# Nanobody variants against a muconolactone isomerase domain-containing protein

The target is a muconolactone isomerase domain-containing protein from Actinomycetes.

Target sequence: MSPTRNTAATPTFMVFATLRDDTDFAEFAALREDEQKQLEVLRSEGRIGAHYVSPARRATFLEIVADDEAQVAETLATLPFARFFDADVYPTTPPDPAEVAHRARS

Starting nanobody, numbered sequentially along the chain: EVQLVESGGGLVQPGGSLTLSCAASGFTISDKLLAWYRQAPGKKRELVAGVSPEGTTRYMDSVKGRFTISRDNAKNSVYLQMNSLRAEDTAVYYCAALEFYVSAKLYWGQGTLVTVSS

Backbone model:
Amino acid sequence: MSPTRNTAATPTFMVFATLRDDTDFAEFAALREDEQKQLEVLRSEGRIGAHYVSPARRATFLEIVADDEAQVAETLATLPFARFFDADVYPTTPPDPAEVAHRARS
Amino acid sequence: EVQLVESGGGLVQPGGSLTLSCAASGFTISDKLLAWYRQAPGKKRELVAGVSPEGTTRYMDSVKGRFTISRDNAKNSVYLQMNSLRAEDTAVYYCAALEFYVSAKLYWGQGTLVTVSS
């Protein structure tokens, strides 16, 4: 819980991102460590949540905690991989607290 | 041992054709993005063609209509059919495979030389 965020009802967004077909492999691979580090920073700050990958579709689903879509865009822009993906942003309802607690203990 | 090994390069006249092959060992290409790159003397390595696991292809503009990338997952191999070759296609051609997730690991071949000369 970040002191700068309204965590009880803080909006969440699911970002669906697919790898652009013009992505240069060497540029993409070279940024992997920086991407990992930035994701860790964002997670430690409570700005991202669930992160799912669909390798078969070269796609990712990234849950972002933000006040609005402009802040989602700002958060995405901090990621080194941002320029390699086309992103769609969906506002979401926060998950059931009982479901979240169960998954965290599993 | 993890390897990509290119073959099929050689000397060819302008207008001729070559098929480059790239065989992977030590890992499976079926879930990898595959590409051919080339590097001419004194120039930067450039992406020539790519193919996704589903078979979606991409080509640099100067080779569209002349080059065809394909993958054969059963043979753990990727190919580049090069037709209507031009002097400017002279380069060392490299096969590459990218693991999309988790590592973004990039595998490179050693290269095979294509010389297009009259």

Every structure and binding outcome here is a computed prediction, not a measurement.

## CDR3 and its surroundings

The first design combines P53D/R58D in CDR2 with Y101F in CDR3, and predicted binding is weaker than for the start. Originally, binder P53 rests against target R58, binder R58 hydrogen-bonds to the backbone of target D21, and Y101 touches target H51 and V53. The variant has no reliable pose. An aspartate near target D21 and D22 may be repelled, but the replacements cannot be judged separately.

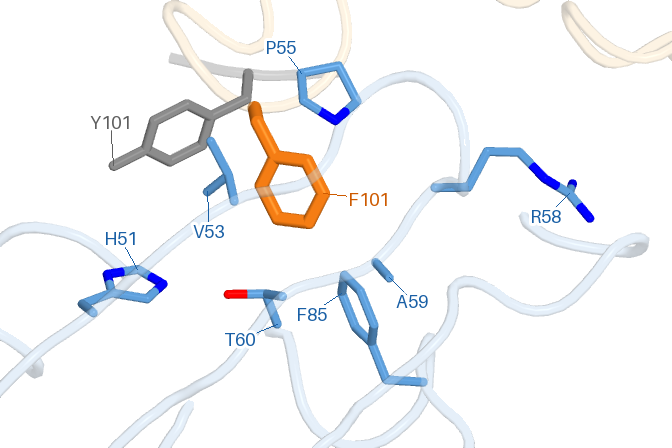
Y101F near target H51, V53 and P55, with the old side chain gray, the new one orange and target residues blue. Only one of the repeated predictions is pictured each time, with dashes for its possible hydrogen bonds; some don't hold up in repeat predictions, and the text doesn't count them.

F100W in CDR3 is predicted to be strongly beneficial and becomes the current lead. F100 sits in a largely hydrophobic pocket that includes target L19, F28, V53, P55 and F85. Tryptophan keeps these contacts and adds a hydrogen bond to the P55 backbone. Its larger ring and NH donor plausibly explain the gain.

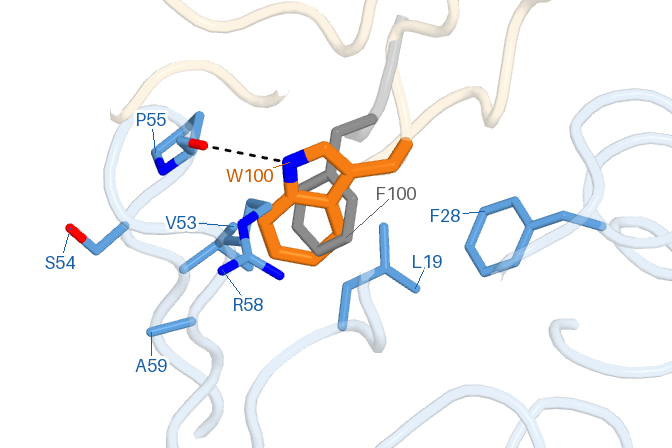
F100W among target L19, F28, V53 and P55.

With A35T in CDR1 and S103E/L106I in CDR3, predicted binding is much weaker. The pose shifts: binder position 35 leaves target F25, and position 106 trades target F25, A26 and A29 for R32. Position 103 hydrogen-bonds to target H51 instead of R32. Losing the packing around F25 is a likely cost, though no single replacement can be blamed.

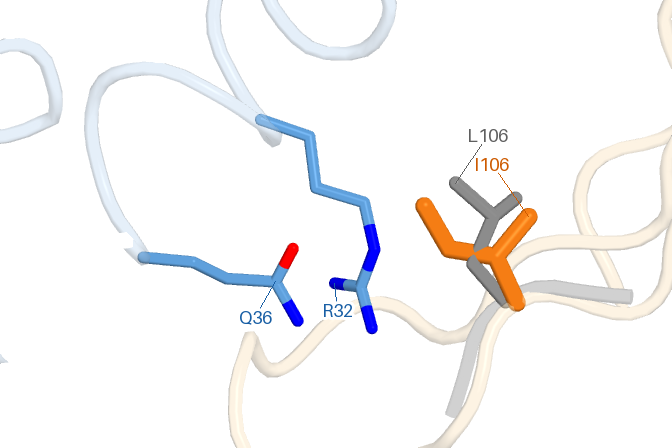
L106I near target R32 and Q36, with the old binder laid onto the new pose.

A104Y in CDR3 improves predicted binding and joins F100W in the current lead. Alanine reaches only target F28 and R32, whereas tyrosine extends to E35, Q36 and F81 as well. The backbone of binder V102 also gains a hydrogen bond to target Q36. The ring appears to cover surface that a methyl group leaves bare.

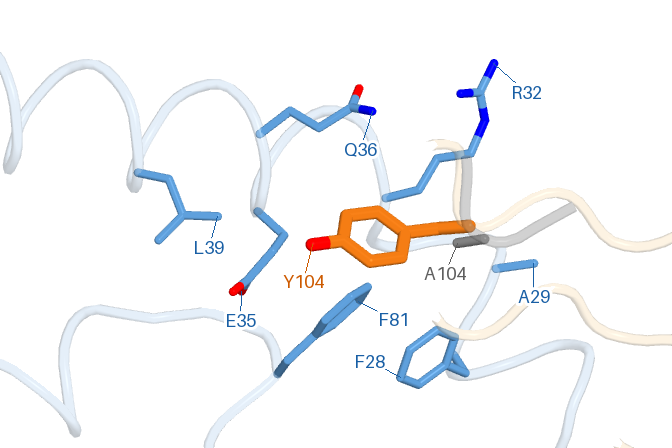
A104Y beside target F28, R32, Q36 and F81.

A96L, at the base of CDR3, is predicted to be strongly deleterious. The alanine lies against target F25, and the leucine variant cannot be placed with confidence. There may be too little room for a longer, branched side chain.

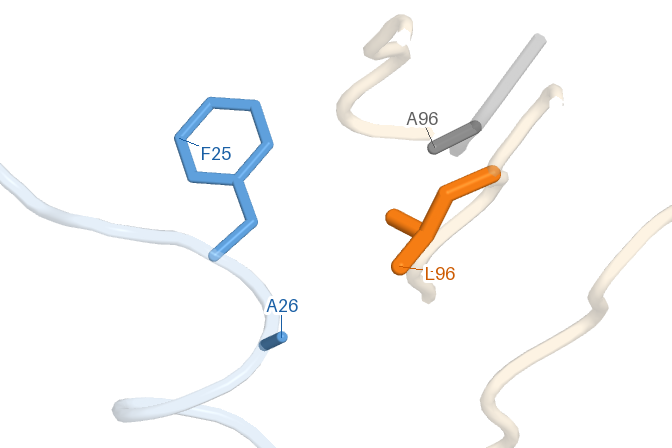
A96L near target F25 and A26.

W100F restores the original CDR3 residue, and predicted binding is greatly reduced. Phenylalanine still occupies the pocket but loses target A59, T60 and the hydrogen bond to P55. This agrees with the earlier comparison, and the current lead keeps tryptophan.

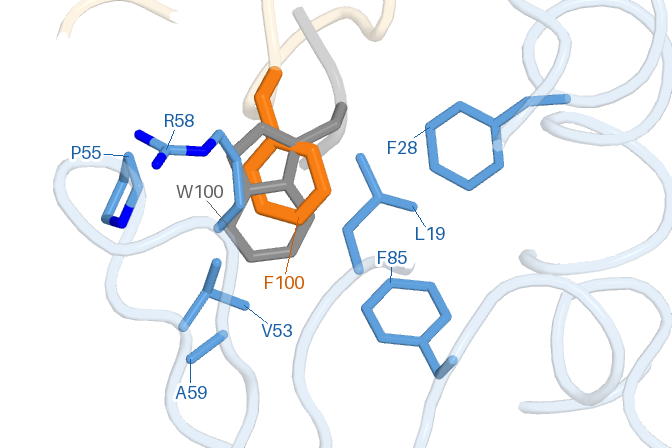
W100F among target L19, F28, P55 and F85.

## CDR2 and the hydrophobic pocket

T56S in CDR2 is predicted to be neutral and is not kept. Both residues only graze target D21, so the threonine methyl seems to contribute little.

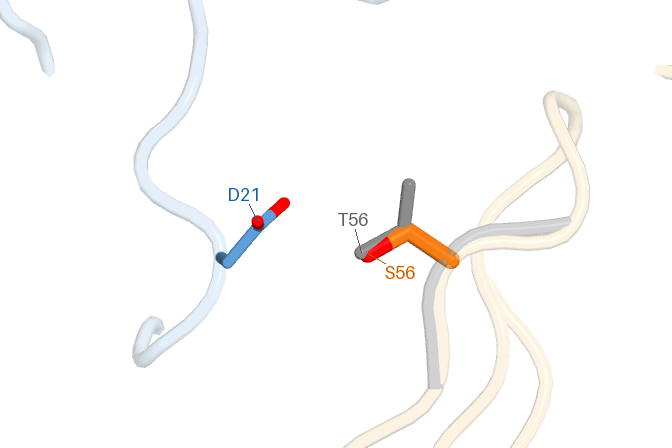
T56S near target D21.

The next design pairs E54D/R58Q in CDR2 with W100F. Predicted binding is stronger, and all three replacements enter the current lead alongside Y104. Binder D54 gives up the glutamate's salt bridge to target R58, while binder Q58 hydrogen-bonds to the backbone of target D21 and T23, where arginine had only leaned on D21. Framework Y37 gains hydrogen bonds to target D24 and the A26 backbone. Since W100F alone is predicted to be costly, the CDR2 pair apparently more than compensates, although its members are not tested separately.

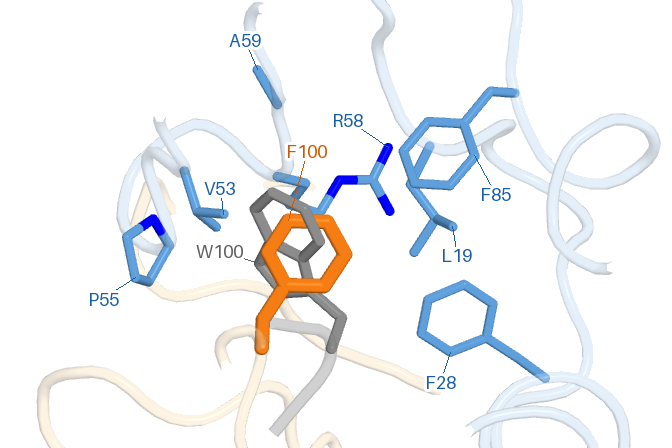
W100F within the triple replacement, among target L19, F28, V53 and F85.

L33Q/F100Y/Y104N, spanning CDR1 and CDR3, greatly reduces predicted binding. Binder Q33 and N104 keep their predecessors' partners, while Y100 loses target L19 and A59. Each replacement adds polarity against largely nonpolar surface, which may carry a desolvation cost, but their shares are unknown.

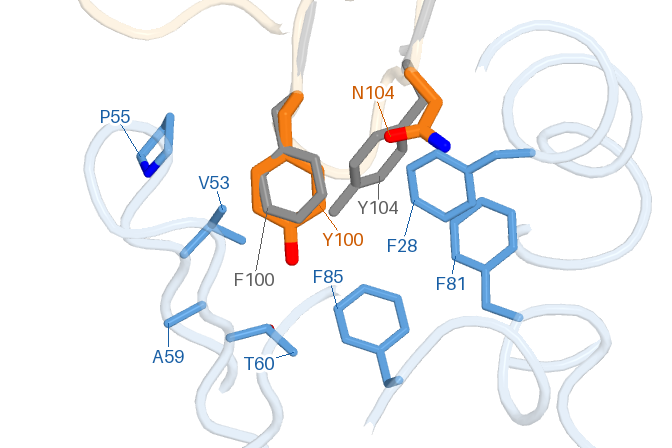
F100Y and Y104N near target F28, V53, F81 and F85.

For L98W in CDR3, predicted binding is far weaker. Leucine fits against target F25 and F28, and the tryptophan variant yields no trustworthy pose. The indole is probably too bulky for this space.

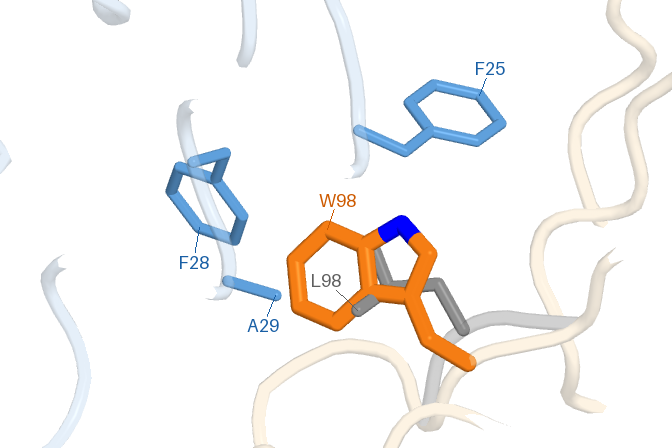
L98W near target F25, F28 and A29, with the variant laid onto the earlier design's pose.

Y101A in CDR3 leaves predicted binding essentially unchanged, and the current lead stays. Tyrosine contacts target V53 and P55, while alanine scarcely reaches V53. The ring therefore looks dispensable despite lying at the interface.

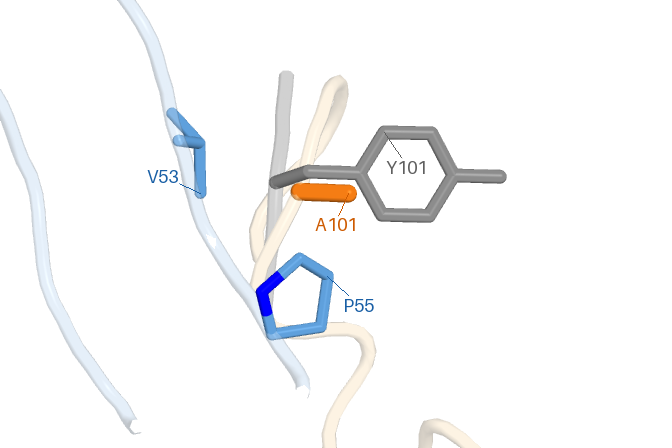
Y101A beside target V53 and P55.

## CDR2 and the target loops

S52E in CDR2 is predicted to be deleterious. Serine hydrogen-bonds to target R58 and packs against it, and glutamate forms a salt bridge instead. The charge pairing may not repay the cost of desolvating and ordering a longer side chain.

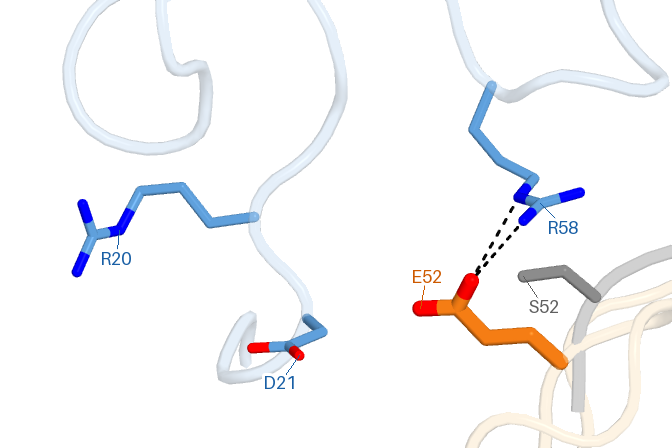
S52E near target R20, D21 and R58.

With Q58S in CDR2, predicted binding is much weaker. Serine still touches target D21 but lacks glutamine's hydrogen bonds to the D21 and T23 backbone, presumably because it is too short. Framework Y37 and L47 also lose contact with target A26 and D24, respectively.

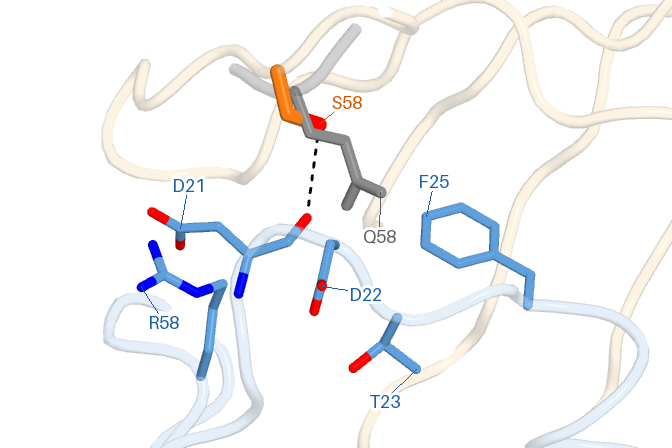
Q58S beside target D21, D22 and T23.

S52G is predicted to be neutral and is not carried forward. Glycine loses the hydrogen bond to target R58 and most of the contact, suggesting that the serine's bond is worth little.

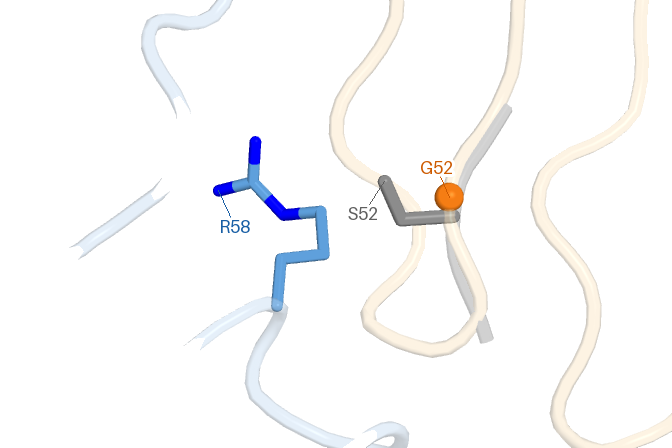
S52G near target R58.

D54L in CDR2 sharply reduces predicted binding. Aspartate only brushes target A56 and R57, whereas leucine packs against both, so the contacts alone do not explain the loss. A negative charge near target R57 and R58 may help even without a direct salt bridge.

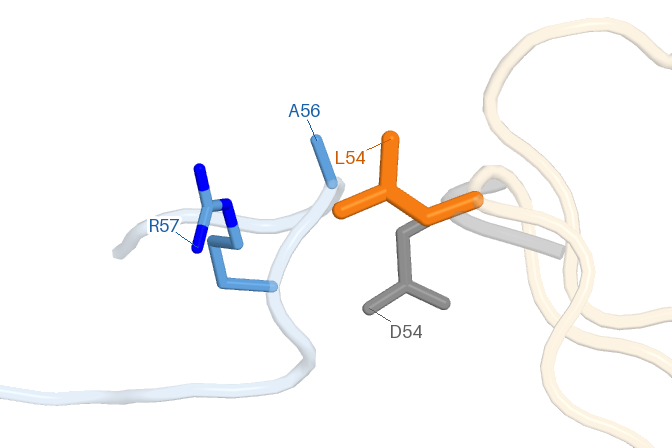
D54L beside target A56 and R57.

## Around target F25 and F28

L98V in CDR3 gives weaker predicted binding. Valine keeps target F25 and F28 and adds A29, but binder L106 loses F25 and A29. The shorter, beta-branched residue may disturb the neighboring packing.

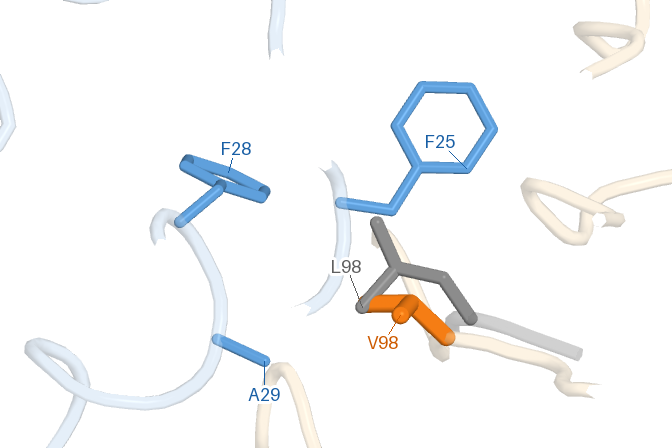
L98V against target F25, F28 and A29.

With S52F in CDR2, predicted binding is about unchanged, so serine stays. The ring gives up the hydrogen bond to target R58 while keeping contact, and also reaches target D21 and F25. Binder L33 and Q58 each lose some packing, so gains and losses may cancel.

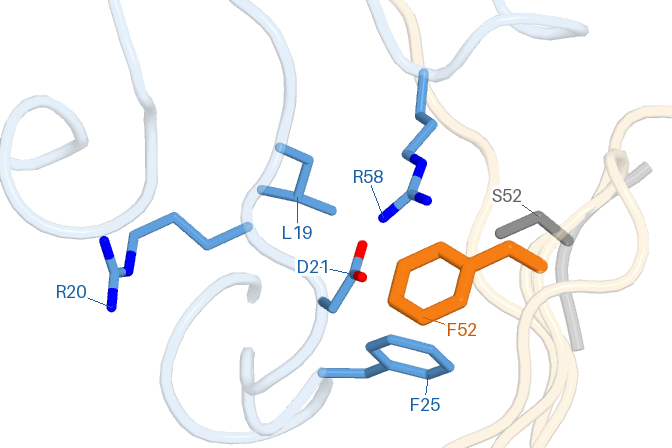
S52F near target D21, F25 and R58.

F100L/Y104Q/L106I, all in CDR3, is predicted to be strongly deleterious. In the current lead, these positions cover the pocket, target R32 and F81, and the helix face at target F25, A26 and A29. No dependable pose emerges for the variant. Removing two aromatic rings is a plausible cause, but L106I could also contribute.

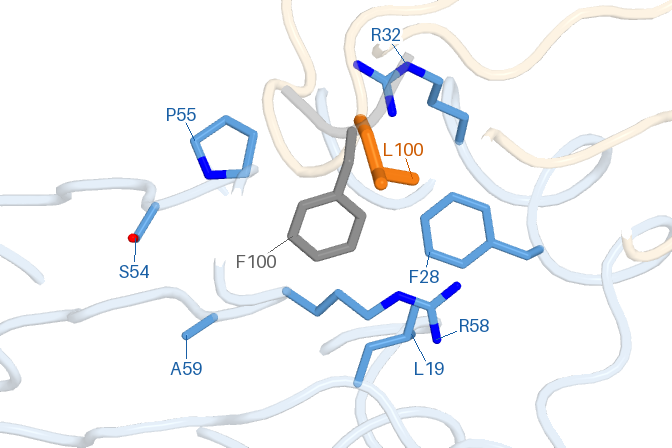
F100L among target L19, F28, P55 and R58.

## The interface as a whole

The best design overall comes from E54D/R58Q/W100F and differs from the start by E54D/R58Q/A104Y. Its predicted binding is far stronger than the start's, and its interface is modelled with confidence.

Final sequence: EVQLVESGGGLVQPGGSLTLSCAASGFTISDKLLAWYRQAPGKKRELVAGVSPDGTTQYMDSVKGRFTISRDNAKNSVYLQMNSLRAEDTAVYYCAALEFYVSYKLYWGQGTLVTVSS

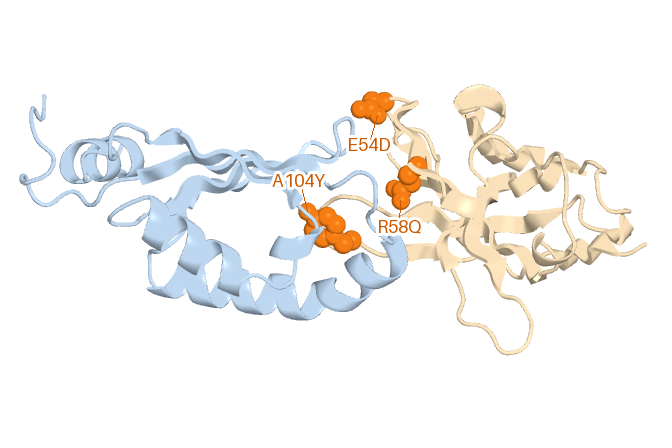
The whole final complex, with the target pale blue, the binder pale orange and side chains that differ from the start as orange spheres.

The predictions favor a binder that covers target F25, F28 and the adjoining pocket with well-fitted hydrophobic side chains. Binder position 100 suits an aromatic ring: tryptophan outperforms phenylalanine in both direct comparisons, although it is untested alongside D54/Q58. Position 104 favors tyrosine over alanine, position 98 leucine over valine or tryptophan, and position 96 alanine over leucine. Binder L33 and L106 also line this surface, but are only replaced in combination with other residues.

At the polar edge, the predictions favor glutamine at binder position 58, which reaches the backbone of target D21 and T23, and an acidic residue over leucine at 54. Binder positions 52, 56 and 101 tolerate the uncharged replacements tried. The changes to avoid are extra bulk at 96 or 98, glutamate at 52, shortening Q58 to serine, and several polar replacements at once across the hydrophobic face.